# Substitutions in a minibinder against a PaaI family thioesterase

The target is a PaaI family thioesterase from a Clostridiaceae bacterium.

Target sequence: MKKIKSSEYISVAEVSDELSIPVDQFSARFGIYVIEKGTDQSSVGLEIKSDYKNPLGAVHGGLITTLIDMAAGVAANSEGDVATTLNMTTHFIKAATESKILEATATVMHSGRTTSVYNVTVTDERDRLIAGATVTYFKFGRKWSDQVVTDS

Starting binder sequence: SQEEEIQNIIQGFIRMLHRVQTRGEEVDEEKLDELLEQYEKRSKDPKLIEKFKRLVNRLKKLIREAQ

This is the structural model for those sequences.
Amino acid sequence: MKKIKSSEYISVAEVSDELSIPVDQFSARFGIYVIEKGTDQSSVGLEIKSDYKNPLGAVHGGLITTLIDMAAGVAANSEGDVATTLNMTTHFIKAATESKILEATATVMHSGRTTSVYNVTVTDERDRLIAGATVTYFKFGRKWSDQVVTDS
Amino acid sequence: SQEEEIQNIIQGFIRMLHRVQTRGEEVDEEKLDELLEQYEKRSKDPKLIEKFKRLVNRLKKLIREAQ
């Protein structure tokens, strides 16, 4: 397919706003959305808003690390183990000054009994590498299937 | 719940939107029609149905123009 210019994008924020979608979770407040779920790989997207940027026009590093943690979290939860973030090491490669969309992709490096480790890359809509990270999750020794998770 | 099912439909639309406009992937327009049909069955608000229909049609237009 031909590349769609970012000026022609349908805004994710516009979709949420027009359809009155509740924003009651931490990730939803920043406009982070899940693209793919999987035990080996997951991805999440972020539509950049002007107030996510510092005065130099760069996206705040803390928001990028939030996106990274969400990507790895989706993958970790797909394994079925109850887990929490133990460590995150992030390298910021490019300032996302002109980016409209960031995508974080988490790929499993290791999944053991006590820990899981993910490699996460953050790219923009022009396939530029924005950040790279390693995220380690600690597993509590419990499964989500041991919990009642109902929403119907 | 109807609210959760509606949120899942919209999340599915947002995923397809991202795949088309951000990744440049080909997406089956029939899947968009399925999302719209599911939304029409579940939504109680005709104005929201019309808004979603317009969003679906906008994405279909992007898909066709990118071919």

All structures and binding outcomes here were computed rather than measured.

## Round 1: isoleucine in place of Tyr39

Tyr39, in the binder's second helix, only grazed the target's Leu19. Isoleucine there was predicted to be severely damaging. It made no lasting target contact. So little contact was lost that the cause may lie within the binder, where the ring perhaps supported helix packing.

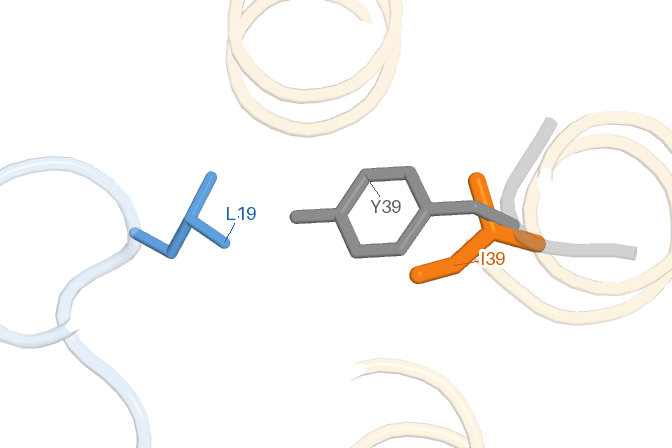
Isoleucine in place of Tyr39 near the target's Leu19, with the old side chain gray, the new one orange and target residues blue. Each close-up shows one of several predicted models, with close polar atoms joined by dashes; the text goes by what most predictions agree on, which may be fewer bonds.

## Round 2: lysine in place of Ser1, phenylalanine in place of Arg23

The binder's Ser1 had no steady target partner, while Arg23, in the first helix, formed salt bridges with the target's Glu36 and Glu103 and a hydrogen bond with Ser43. The pair was predicted to be highly damaging, and the binder could no longer be placed reliably. Phenylalanine cannot pair with acidic groups, a plausible cause, though neither substitution was tested alone.

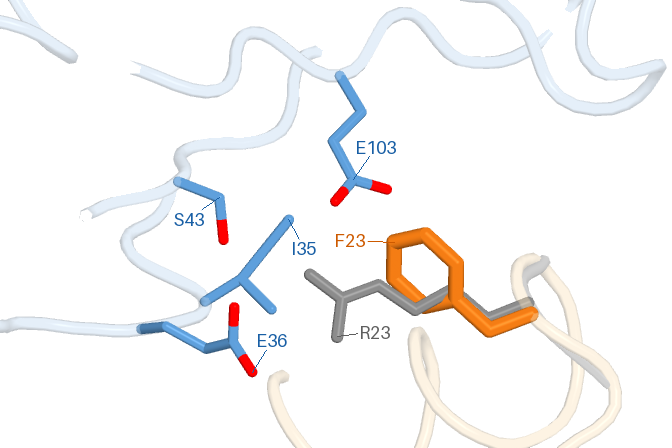
Phenylalanine in place of Arg23, overlaid on the earlier pose, with the target's Ile35, Glu36, Ser43 and Glu103.

## Round 3: leucine in place of Gln7, tyrosine in place of Gln11

In the binder's first helix, Gln7 brushed the target's Pro22, and Gln11 made no stable contact. Together these substitutions were predicted to be advantageous, giving a new running best. Leu7 packed against the target's Ile21, which Tyr11 also touched lightly. Less polar side chains probably suited this hydrophobic loop residue, but the credit cannot be divided.

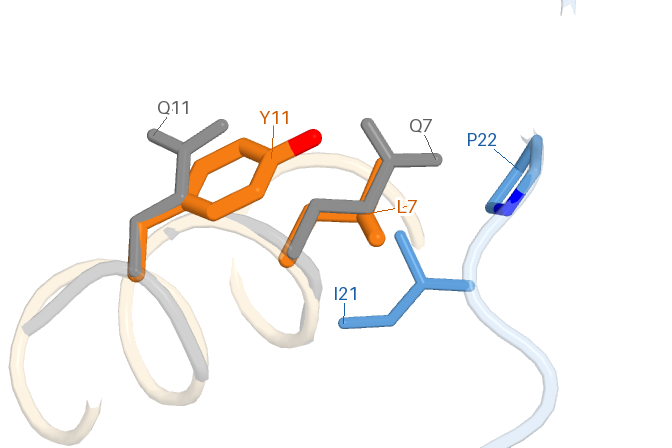
Leucine and tyrosine in place of Gln7 and Gln11, beside the target's Ile21 and Pro22.

## Round 4: lysine in place of Arg23

The binder's Arg23 still engaged the target's Glu36, Glu103 and Ser43. Lysine was predicted to be damaging. It kept the salt bridge to Glu103 and found the target's Asp127, but lost the other partners. Charge alone was apparently insufficient, perhaps because arginine's broad guanidinium group offers more ways to hydrogen-bond.

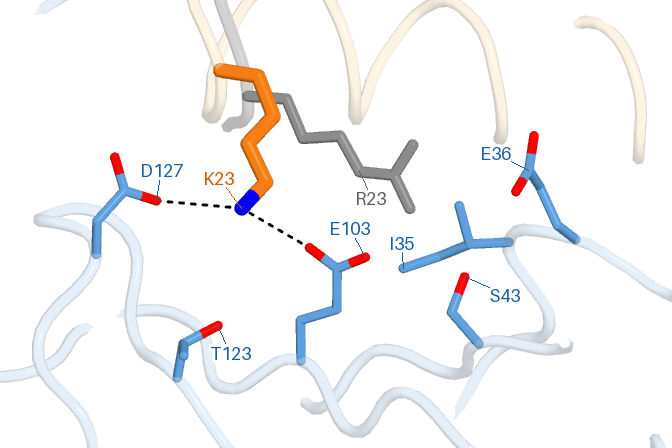
Lysine in place of Arg23, with the target's Ile35, Glu36, Ser43, Glu103, Thr123 and Asp127.

## Round 5: alanine in place of Ile10

Ile10, in the binder's first helix, rested on the target's Leu19 and Ile21. Alanine was predicted to be advantageous and joined the running best. It touched both residues, while the binder's Tyr11 reached the target's Val34 and Lys37, and its Ile14 reached Ser16. Some contacts disappeared, including the bridge from the binder's Arg23 to the target's Glu36. The smaller side chain may have let the helix settle more comfortably.

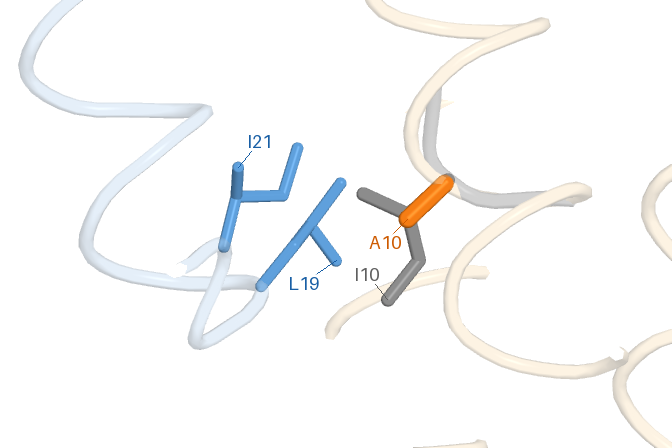
Alanine in place of Ile10 near the target's Leu19 and Ile21, with the old binder overlaid on the new pose.

## Round 6: arginine in place of Leu59

Leu59, in the binder's third helix, lay in faint contact with the target's Ile10. The prediction for arginine was damaging. Arg59 packed against that isoleucine, but the binder's Ala10, Tyr11 and Leu17 each lost a contact. A long, charged side chain may have disturbed a position suited to leucine.

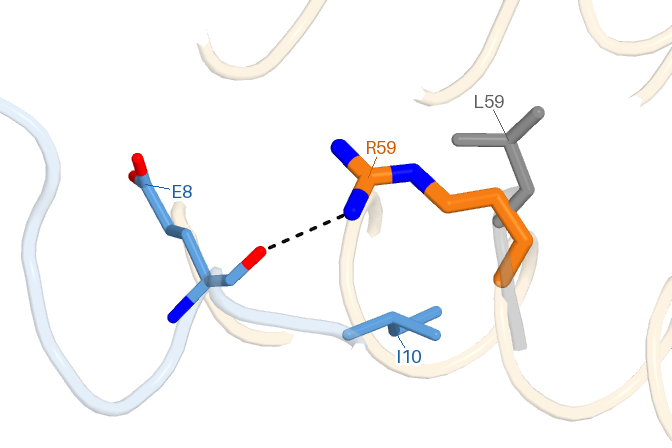
Arginine in place of Leu59, near the target's Glu8 and Ile10.

## Round 7: methionine in place of Arg15

From the binder's first helix, Arg15 leaned on Ile35 in a target strand. Methionine was predicted to be damaging. It preserved that contact, but the binder's Tyr11 left the target's Val34 and Lys37. Losing a positive charge near the target's Glu36 may have mattered, although the contacts do not establish this.

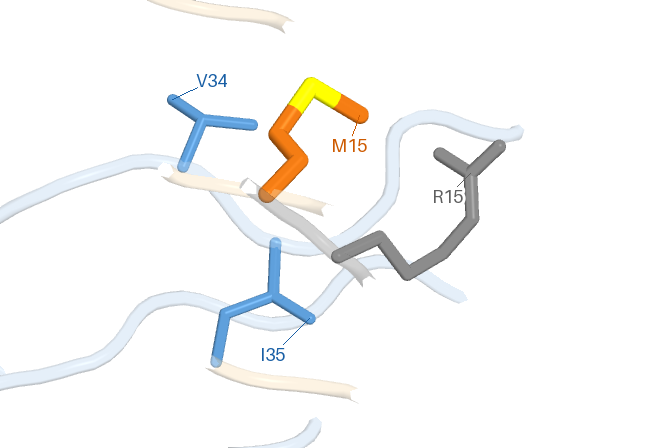
Methionine in place of Arg15, beside the target's Val34 and Ile35.

## Round 8: valine in place of Gln21

Gln21, late in the binder's first helix, packed against the target's Ile4 and Tyr9. Its backbone hydrogen-bonded to Tyr9, and its side chain to the backbone of the target's Ile10. Valine was predicted to be tolerated, leaving the running best unchanged. It packed against the target's Tyr9 and Val12, so hydrophobic contact may have offset the lost hydrogen bonds.

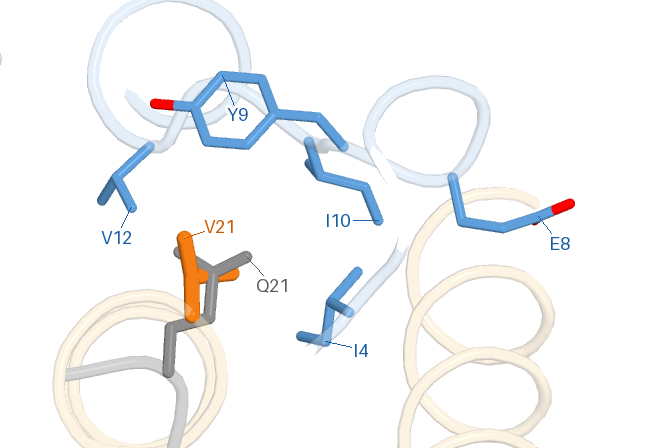
Valine in place of Gln21, with the target's Ile4, Glu8, Tyr9, Ile10 and Val12.

## Round 9: glutamate in place of Phe52

Phe52, in the binder's third helix, sat against Leu19 on a target helix. Glutamate was predicted to be severely damaging, and no dependable binding pose emerged. Burying a charge against leucine is costly, which probably contributed.

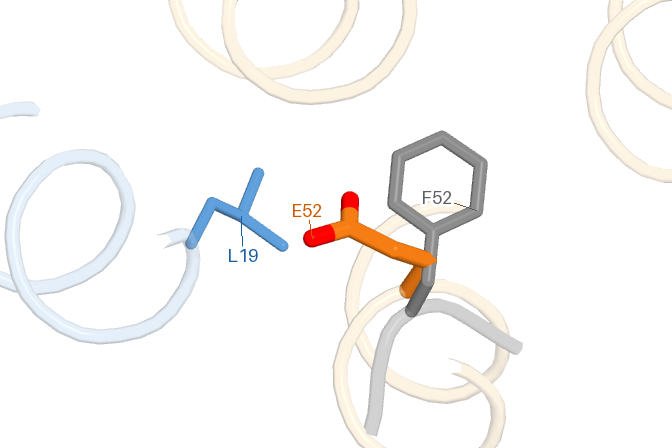
Glutamate in place of Phe52, overlaid on the earlier pose, near the target's Leu19.

## Round 10: isoleucine in place of Leu7, glutamine in place of Leu62

The binder's Leu7 covered the target's Ile21 and Pro22, while Leu62, in the third helix, covered the target's Ile4 and Ile10. This combination was predicted to be very damaging. Ile7 retained only Pro22, and Gln62 traded its packing for a hydrogen bond to the backbone of the target's Glu8. Either loss of hydrophobic contact could have been responsible.

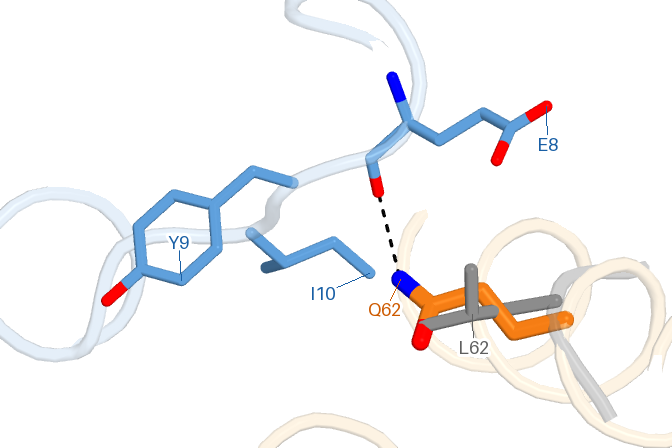
Glutamine in place of Leu62 near the target's Glu8, Tyr9 and Ile10, with the old binder overlaid on the new pose.

## Round 11: isoleucine in place of Ala10, leucine in place of Val20

In the binder's first helix, Ala10 touched the target's Leu19 and Ile21, and Val20 touched Met1. The two substitutions were predicted to be highly damaging. Ile10 kept alanine's partners, but Leu20 had none, and the binder's Tyr11 and Ile14 lost contacts. Restoring bulk at position 10 probably undid the gain from round 5, though Leu20 may share the blame.

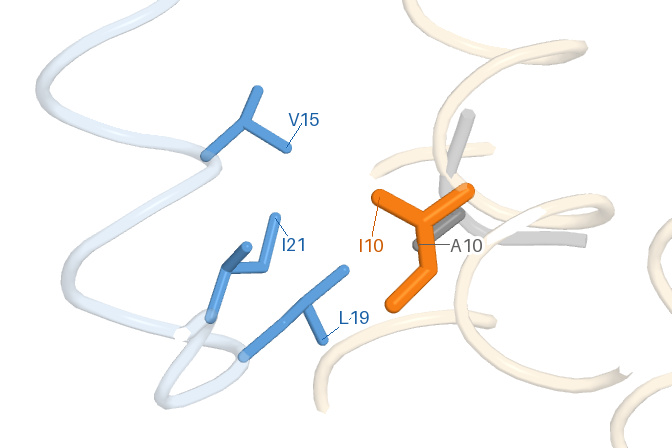
Isoleucine in place of Ala10, with the target's Val15, Leu19 and Ile21.

## Round 12: asparagine in place of Leu55

Leu55, in the binder's third helix, packed against the target's Val15 and Leu19. Asparagine was predicted to be advantageous and was carried forward. It stayed against Val15 and hydrogen-bonded to the target's Glu18, while the binder's Leu48 regained contact with Leu19. A small amide seemed to suit this boundary between hydrophobic and acidic surface.

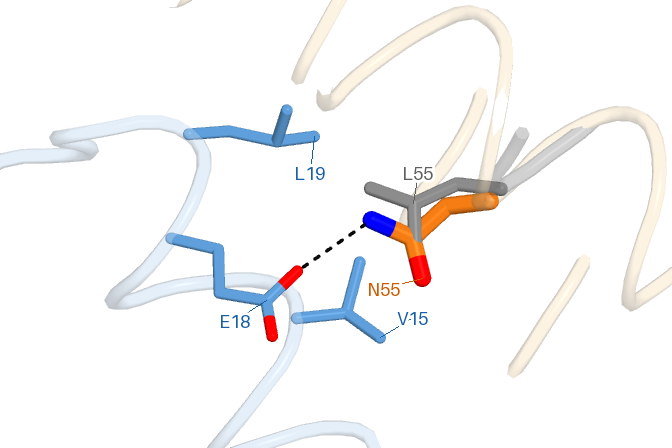
Asparagine in place of Leu55, beside the target's Val15, Glu18 and Leu19.

## Round 13: proline in place of Asp28

Asp28, in the loop after the binder's first helix, had no steady target contact. Proline was predicted to be tolerated but was not kept. It too stayed clear of the target, and the loop apparently accommodated its rigid ring.

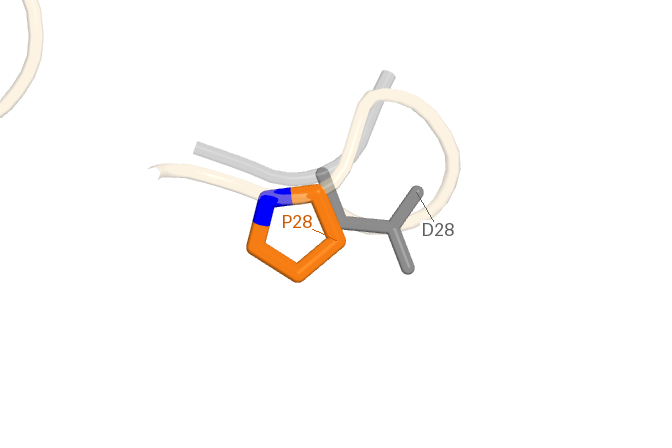
Proline in place of Asp28, with no target residue close enough to draw.

## Round 14: valine in place of Ile14

Midway along the binder's first helix, Ile14 contacted the target's Val12, Val15, Ser16 and Ile21. The shorter valine was predicted to be tolerated, and the running best stood. Val14 kept only Ser16 and Ile21, but the binder's Ala10 and His18 reached the target's Leu19 and Val12, respectively, perhaps compensating.

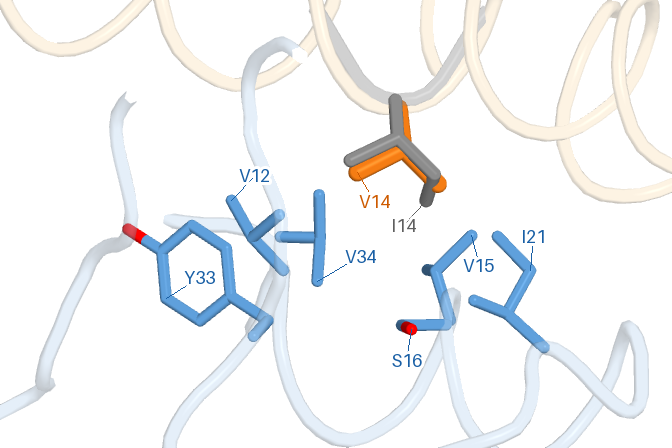
Valine in place of Ile14, among the target's Val12, Val15, Ser16, Ile21, Tyr33 and Val34.

## Round 15: leucine in place of Tyr11, asparagine in place of Leu17

The binder's Tyr11 lay on the target's Ile21 and Val34, and Leu17, on the same helix, lay on the target's Ile10, Val12 and Val15. Replacing both was predicted to be severely damaging. The binder shifted, and neither new residue held a target contact. The pair likely removed packing that anchored the helix, though their separate effects are unknown.

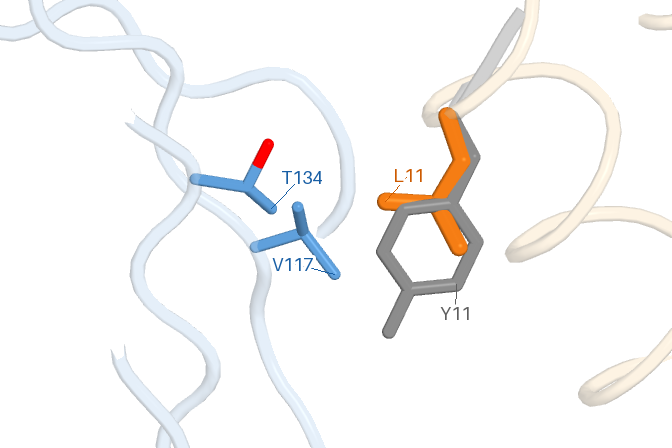
Leucine in place of Tyr11 with the target's Val117 and Thr134, the old binder overlaid on the new pose.

## Round 16: tyrosine in place of Phe52

The binder's Phe52 still rested on the target's Leu19. Tyrosine, which adds only a hydroxyl, was predicted to be highly damaging. Its ring kept that contact, while the binder's Arg19 lost a salt bridge to the target's Glu36. Together with round 9, this suggested a site that accepts polar groups poorly.

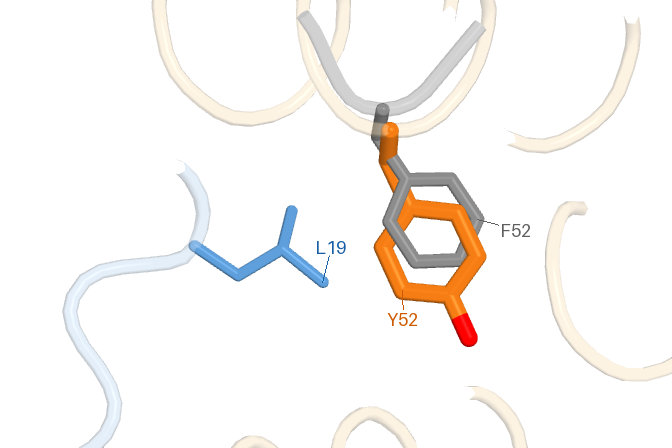
Tyrosine in place of Phe52, next to the target's Leu19.

## Round 17: valine in place of Leu59

The binder's Leu59 only skimmed the target's Ile10. Valine there was predicted to be damaging. It lightly touched the target's Ile4 and Ile10, and the binder's Arg19 again lost its bridge. Since arginine also fared worse, leucine's particular shape may help support the binder's helices.

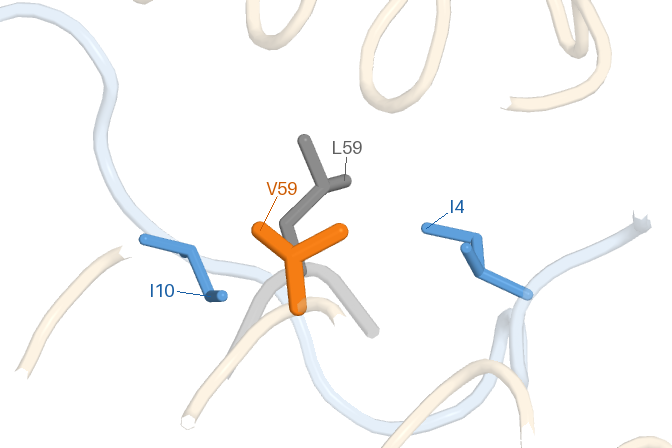
Valine in place of Leu59, near the target's Ile4 and Ile10.

## Round 18: lysine in place of Val20

In the running best, the binder's Val20 had no consistent target contact. Lysine was predicted to be severely damaging, leaving the binder without a reliable pose. The contacts do not explain this, though a longer side chain might disrupt the binder's own packing.

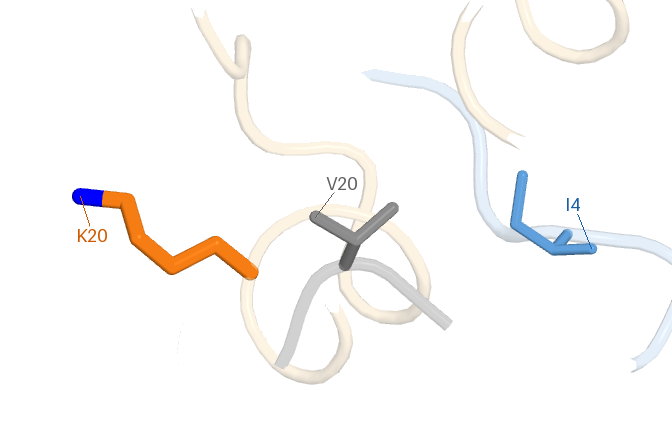
Lysine in place of Val20, overlaid on the earlier pose, near the target's Ile4.

## The resulting design

The overall best came from round 12 and carried Leu7, Ala10, Tyr11 and Asn55. It was predicted to be far better than the starting binder, with a confidently modelled interface.

Final binder sequence: SQEEEILNIAYGFIRMLHRVQTRGEEVDEEKLDELLEQYEKRSKDPKLIEKFKRNVNRLKKLIREAQ

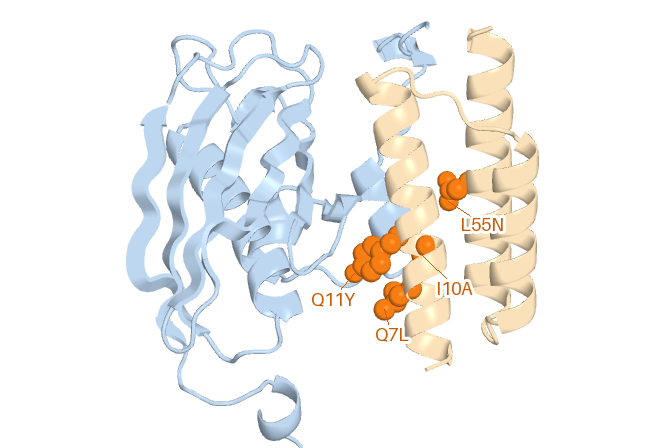
The whole final complex, with the target pale blue, the binder pale orange and side chains that differ from the start as orange spheres.

## What this target wants from a binder

The predictions favored hydrophobic cover for the target's Ile10, Val12, Val15, Leu19 and Ile21. The binder's first helix supplied it through Leu7, Tyr11, Phe13, Leu17 and isoleucine or valine at position 14, with a small residue preferred at 10. The third helix added Leu48, Phe52 and Leu62.

Around that patch, the models favored polar partners for the target's acids. The binder's Arg23 paired with Glu103, Arg19 with Glu36, and Asn55 and Arg54 with Glu18, while its His18 hydrogen-bonded to the target's Tyr33 and Glu103. Of these binder positions, only 23 and 55 were tested.

The predictions argued against polar groups at binder position 52, added bulk at 10, lysine at 20, and the replacements tried for Arg15 and Arg23. They also favored keeping the binder's Tyr39 and Leu59, although both made little contact with the target.